Side-chain replacements in a minibinder against a bacterial HMA domain-containing protein

The surface this minibinder covered on its target, a bacterial HMA domain-containing protein, was a patch of strands carrying histidines and hydrophobic side chains, bordered by a highly charged helix and a few loop residues. All structures and binding outcomes here came from computational prediction, and none was measured.

Target sequence: MRKTALITLVLSSLLFFGCNTGTSEKNNSGSKSENMESSTQHNQEVHAMINVSGSCEMCKDRIEKTALEVQGVTLASWEMDNQTLHLHYNPEKTTEDEISKALAAVGHDTDKYKADQATYDALPSCCKYRE

Starting binder, 94 residues: SSEEERRMLFNKAIVLANEIKNKLPDDRAAVRAAEVLIELGEEDYEDEYILKELKMLKNVFKRLAKKRPEAKELLEKLIKVIEELIEVVKRRLQ

Predicted complex (target, then binder):
Amino acid sequence: MRKTALITLVLSSLLFFGCNTGTSEKNNSGSKSENMESSTQHNQEVHAMINVSGSCEMCKDRIEKTALEVQGVTLASWEMDNQTLHLHYNPEKTTEDEISKALAAVGHDTDKYKADQATYDALPSCCKYRE
Amino acid sequence: SSEEERRMLFNKAIVLANEIKNKLPDDRAAVRAAEVLIELGEEDYEDEYILKELKMLKNVFKRLAKKRPEAKELLEKLIKVIEELIEVVKRRLQ
């Protein structure tokens, strides 16, 4: 009954009804004069949760900042208690894999990618989550 | 009722979310978080999903309040409403 995803009933009703007033060329190519790009971008976002290792508020800041610097990530929230990064991102611009790689590159292990030892060793002492 | 309380709190949250969009129009994270909150209140989502998104949004708005002092007071008002929403949704889930 309740939805866990966006409802876009407007598209299915209006476009398929073919309101016979706009007999323009290609019917559907010029009818979108309003800024549907913003709505389409938001409607196409993926909600994901990935494991990211960290141990302090500095880790939280670094993890969230790094995720948001990946083009296509629009929201990022990391919870220390469960070691989980909650993401919204545009899958046409990035992937969970690329976000995970970016986090490992700045010292934070994920399930799929681990930070190299030198990068991990350079983290502040409060961020030594492997120990 | 808990449904009426949730509806009233979401109406209040939506007003504040629109004010955030107007206050920080160039901050993509602020605008996106506000849009997610508005949609969460206007569409018919499951309470479990609502709870998960509200917890994320609270965290995002807390971070924004630290970064954007010009919007701190407004964001703190919104965070308080979100906390009330979280409690109402938790009660509905038990």

Each design made one replacement in the binder and was compared with the baseline, meaning the best design so far, initially the starting sequence.

The first design, Glu53→Ser, was predicted to bind far more weakly than the baseline. Glu53, on the binder's third helix, had hydrogen-bonded to target His47, His86 and His88. Serine was probably too short to reach them, and no reliable binding mode emerged.

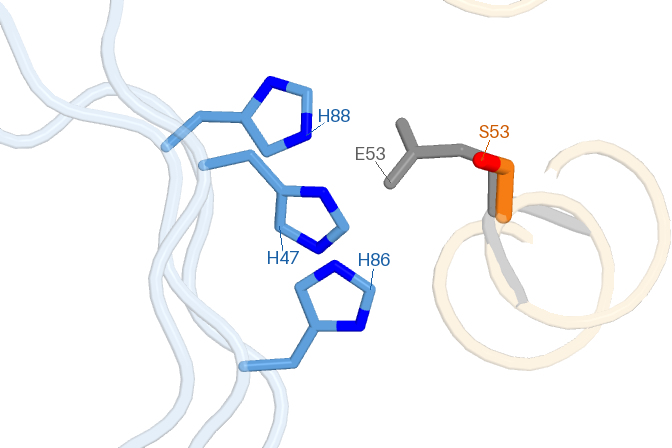
Glu53→Ser on the earlier pose, with the old side chain gray, the new one orange and target His47, His86 and His88 blue. These views use one predicted model apiece and draw its polar contacts as dashes; the description keeps to bonds found in a majority of the models.

In the Val36→Ala variant, predicted recognition of the target was much poorer. Val36, on the second helix, had rested against target Leu75 and His88. The variant could not be placed with confidence, perhaps because alanine left that space underfilled.

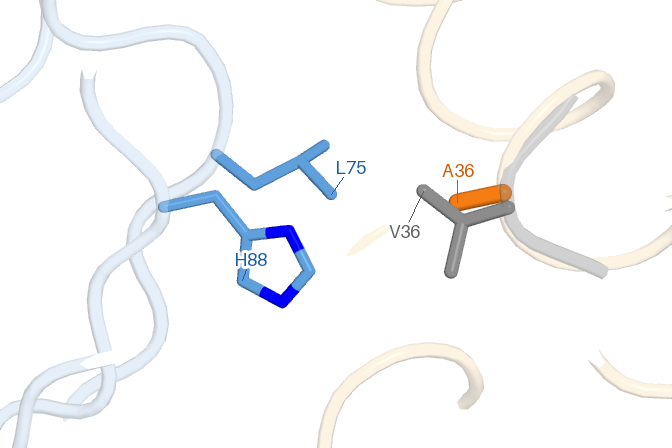
Val36→Ala on the earlier pose, with target Leu75 and His88.

The modelled interface after Met56→Arg was far less stable, with no convincing arrangement. From the third helix, Met56 had lain across target Leu75, Ser77, His86 and His88, where burying a positive charge would presumably be costly.

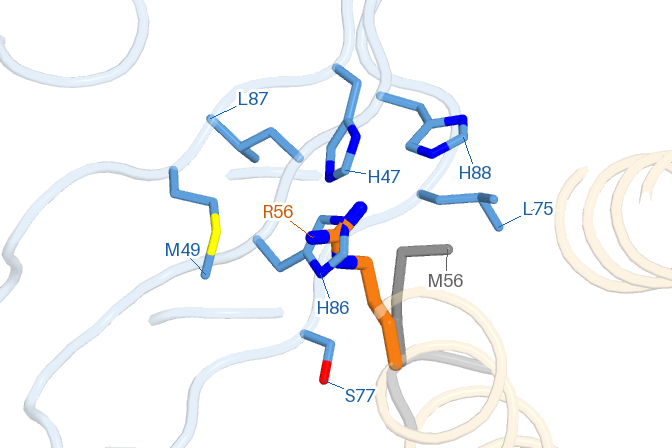
Met56→Arg on the earlier pose, with target Leu75, Ser77, His86 and His88.

Val36→Phe gave a binder expected to bind much more weakly, and its placement was uncertain. The ring may have crowded target Leu75 and His88. Together with the alanine result, this suggested a narrow size preference.

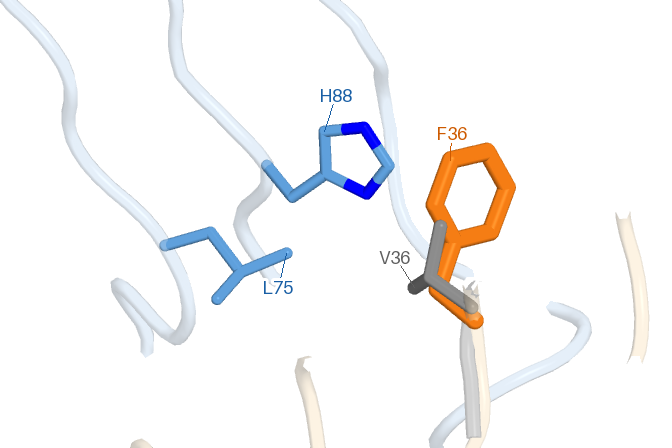
Val36→Phe on the earlier pose, beside target Leu75 and His88.

With Glu39→Leu, computed recognition was far poorer and no dependable complex formed. Glu39, on the second helix, had made no lasting contact with the target, so the contacts did not explain the loss.

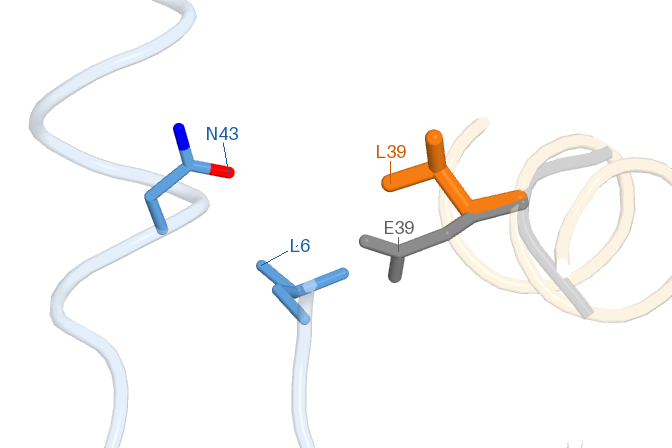
Glu39→Leu on the earlier pose, with target Leu6 and Asn43.

After Arg32→Asp, the predicted interface was much less stable and its geometry unresolved. Arg32, on the second helix, had formed a salt bridge with target Glu45 and leaned on Thr74 and Leu75. Aspartate would likely repel that glutamate and offer less packing surface.

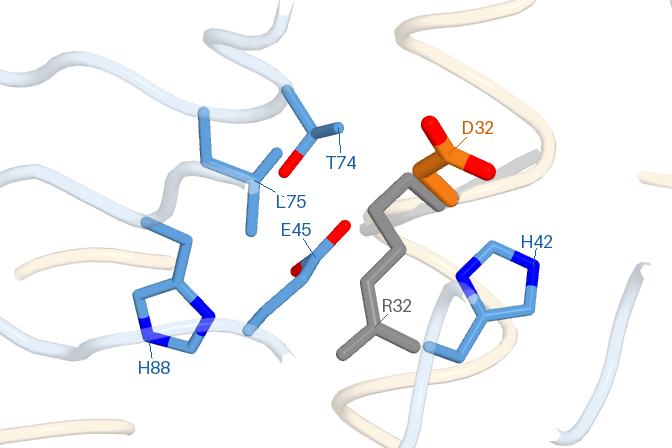
Arg32→Asp on the earlier pose, with target Glu45, Thr74 and Leu75.

The Met56→His design was predicted to bind far more weakly, without a well-defined position. A short, polar ring probably could not follow the surface between target Leu75 and His88 as flexible methionine had.

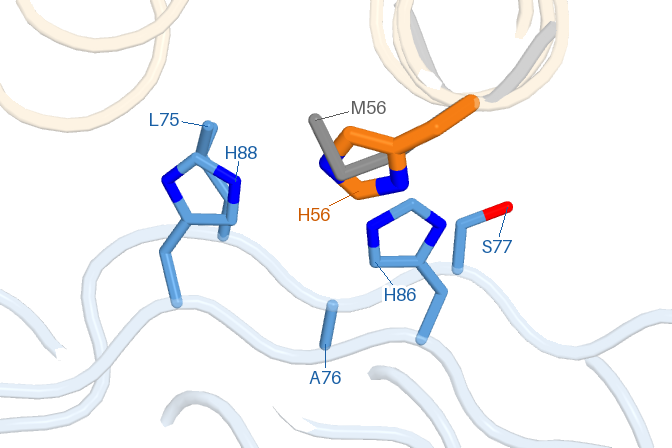
Met56→His on the earlier pose, with target Leu75, His86 and His88.

In the Asn59→Asp variant, predicted recognition was greatly improved. Asn59, on the third helix, had hydrogen-bonded to target Ser77. Aspartate kept that bond, packed against the serine and added a salt bridge to target Lys60, apparently outweighing the like charge of nearby target Glu64. Binder Met56 also gained packing with target Ala76 and Leu87, although binder Arg63 now sat near the positive Lys60. This design became the baseline.

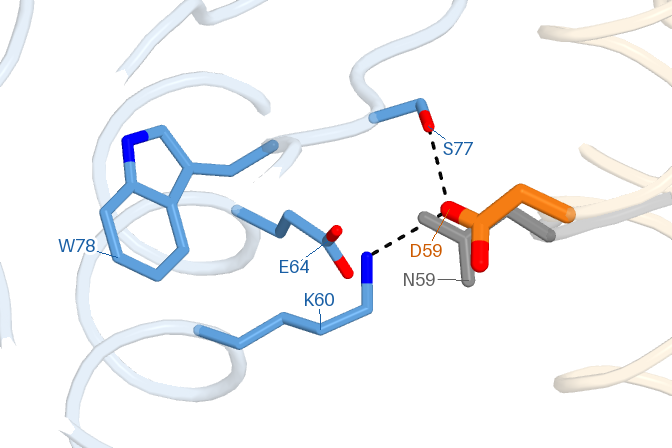
Asn59→Asp with target Lys60, Glu64, Ser77 and Trp78.

The computed interface after Glu53→Asp was far less stable than this baseline, leaving no trustworthy binding mode. Glutamate had hydrogen-bonded to target His47 and His88 and packed against His47. Aspartate has the same charge but one methylene fewer, so reach seemed to matter.

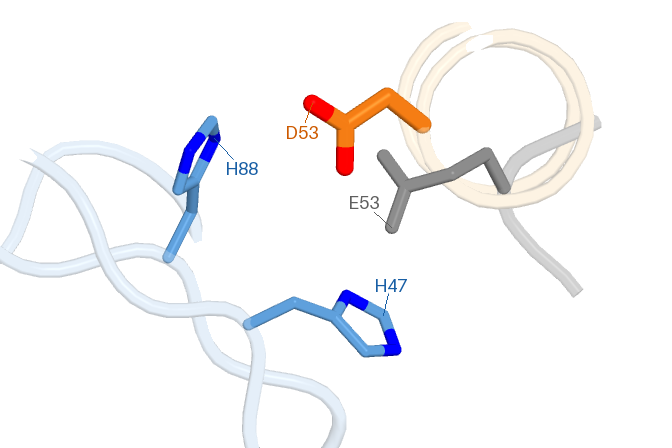
Glu53→Asp with target His47 and His88.

Next came Glu43→Gln, predicted to bind more weakly. This loop glutamate had only grazed target Lys3, and glutamine made no persistent contact, while binder Arg32 lost its packing with target His42. Removing a loose attraction to the lysine may have contributed.

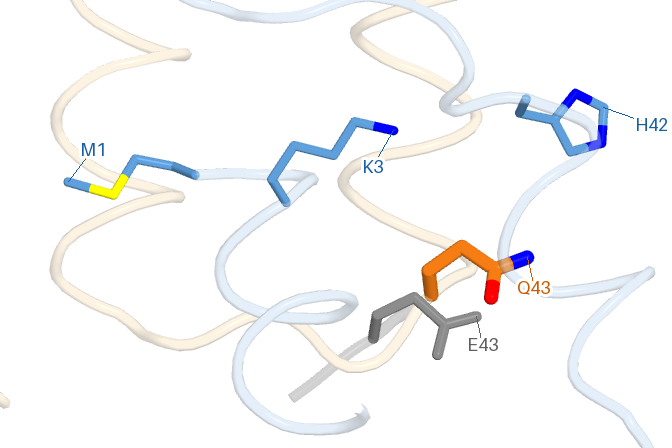
Glu43→Gln with target Met1, Lys3 and His42.

With Arg63→Lys, modelled recognition was much poorer. On the third helix, lysine kept the salt bridges to target Asp61 and Glu64 but lost arginine's packing against Lys60 and Glu64. The binder shifted, and its Met56 came away from target Ala76 and Leu87. Arginine's broad, flat end group seemed to supply more than charge.

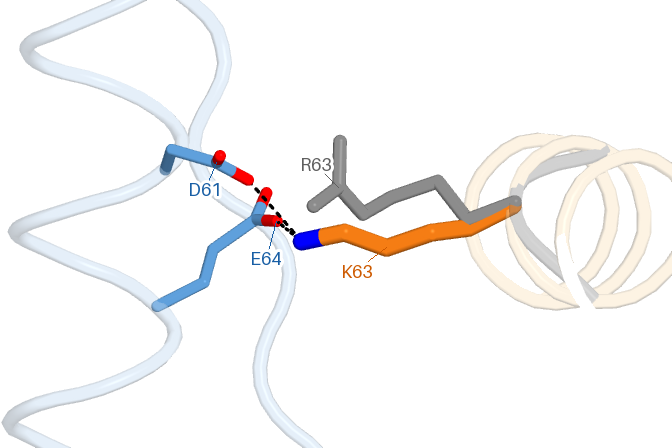
Arg63→Lys with target Asp61 and Glu64, the old binder overlaid on the new pose.

After Met56→Tyr, the interface was predicted to be far less stable, and no clear placement was found. Methionine had fitted among target Leu75, Ala76, His86, Leu87 and His88. Like arginine and histidine, tyrosine probably brought unsuitable shape and polarity there.

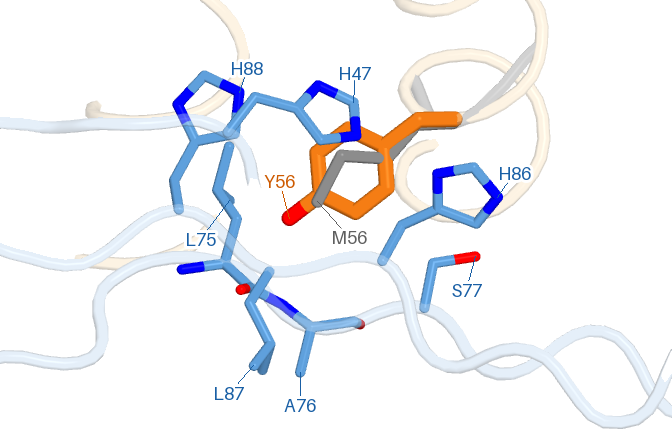
Met56→Tyr on the earlier pose, with target Leu75, Ala76, His86 and His88.

The Tyr49→Trp binder was expected to bind much more weakly. Tyr49, on the third helix, had just brushed target Ala5 and His47. Tryptophan packed against His47, but binder Lys52 lost its own contact there, and binder Arg32 and Met56 parted from target His42 and Ala76, respectively. The larger ring may have gained its contact at other residues' expense.

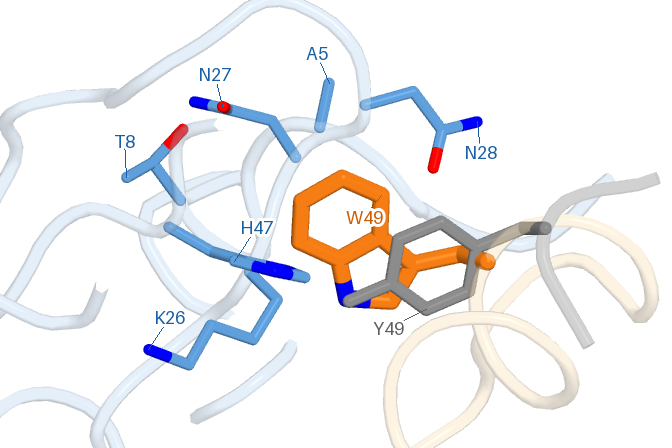
Tyr49→Trp with target residues including Ala5 and His47.

In the Glu39→Lys variant, predicted recognition was far poorer and the complex poorly defined. Glu39 had only skimmed target His42, too little to explain this. Since leucine also fared badly, the negative charge may have mattered indirectly.

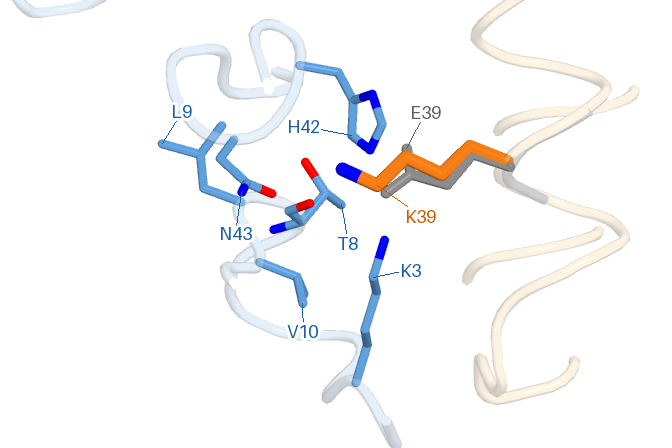
Glu39→Lys on the earlier pose, with target Lys3, His42 and Asn43.

The modelled interface after Glu53→Gln was much less stable. Glutamine kept the hydrogen bonds to target His47 and His88, yet the binder moved, and its Arg32, Lys52 and Arg63 lost packing with target His42, His47 and Glu64, respectively. The position apparently needed charge as well as length.

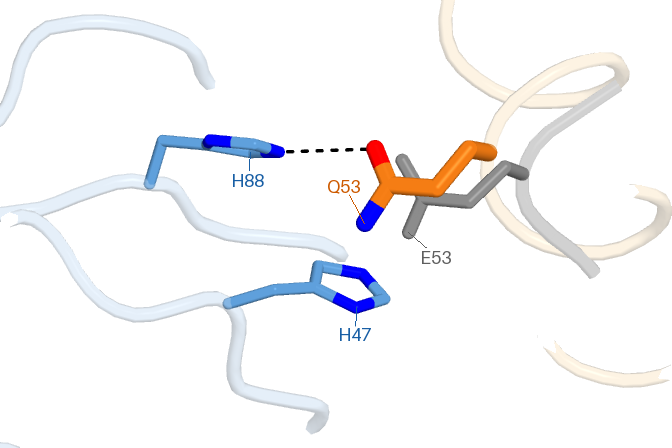
Glu53→Gln with target His47 and His88.

Ala29→Val gave a binder predicted to bind far more strongly. Alanine, on the second helix, had made only glancing contact with target Thr74 and Leu75, whereas valine settled against Leu68. Binder Arg28 gained hydrogen bonds to the target backbone at Leu68 and Val73, and binder Glu43 formed a salt bridge with target Lys3, though Arg32 lost contact with target His42. The added hydrophobic bulk plausibly seated the helix better. This became the baseline, with Asp59 retained.

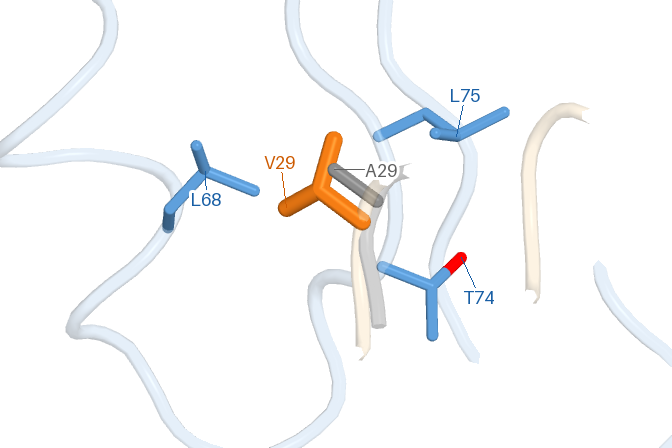
Ala29→Val with target Leu68, Thr74 and Leu75.

With Arg28→Gln, computed recognition was poorer than in that baseline. The hydrogen bonds to target Leu68 and Val73 disappeared, probably because glutamine lacked the reach. Contacts along the binder's third helix also rearranged: Glu53 gained a bond to target His86, for example, while Met56 lost target Leu87.

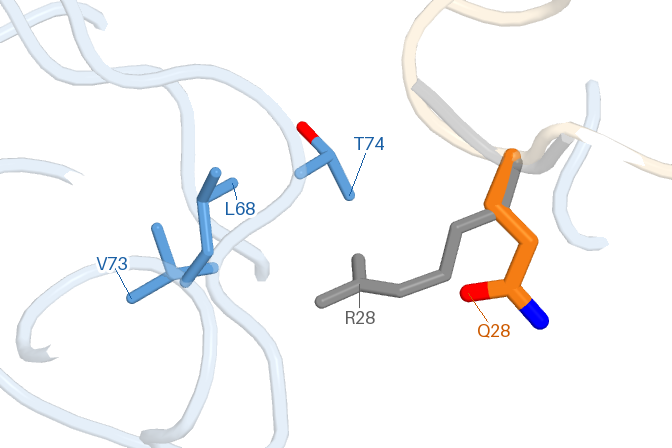
Arg28→Gln with target Leu68, Val73 and Thr74.

After Glu53→Ser, now made alongside Val29 and Asp59, the predicted interface was less stable. Serine lost the bonds to target His47 and His88, and binder Lys52 no longer lay against target His47 and Met49. The drop was milder than in the starting design, perhaps because the retained replacements helped hold the binder in place.

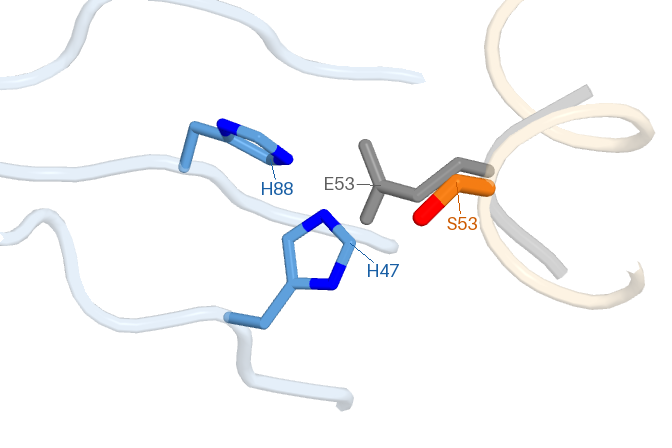
Glu53→Ser with target His47 and His88.

The best design overall was Ala29→Val/Asn59→Asp, predicted to bind far better than the start, with a confidently modelled interface: SSEEERRMLFNKAIVLANEIKNKLPDDRVAVRAAEVLIELGEEDYEDEYILKELKMLKDVFKRLAKKRPEAKELLEKLIKVIEELIEVVKRRLQ

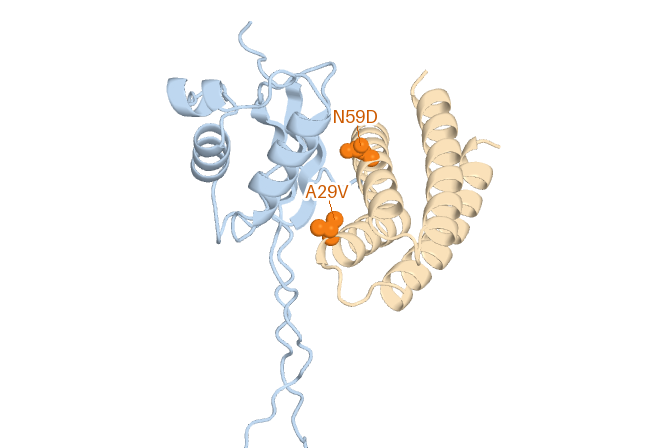
The final complex, with the target pale blue, the binder pale orange and side chains that differ from the start as orange spheres.

For this target, the predictions favored a closely fitted center: flexible, nonpolar methionine at binder position 56 and valine at 36 over the target's Leu75 and His88 patch, with glutamate at 53 reaching His47 and His88. Along the target's helix they favored aspartate at 59 for Lys60, arginine at 63 for Glu57, Asp61 and Glu64, and a compact hydrophobe at 29 for Leu68. At the edges they preferred arginines at 28 and 32, for the target's backbone and Glu45, and acidic loop residues at 43 and 44 facing target Lys3 and Arg2.

They disfavored polar rings or positive charge at binder position 56, shrinking or greatly enlarging 36, shortening or neutralizing 53, lysine at 63 and tryptophan at 49. They also favored keeping glutamate at 39, despite how little it touched the target.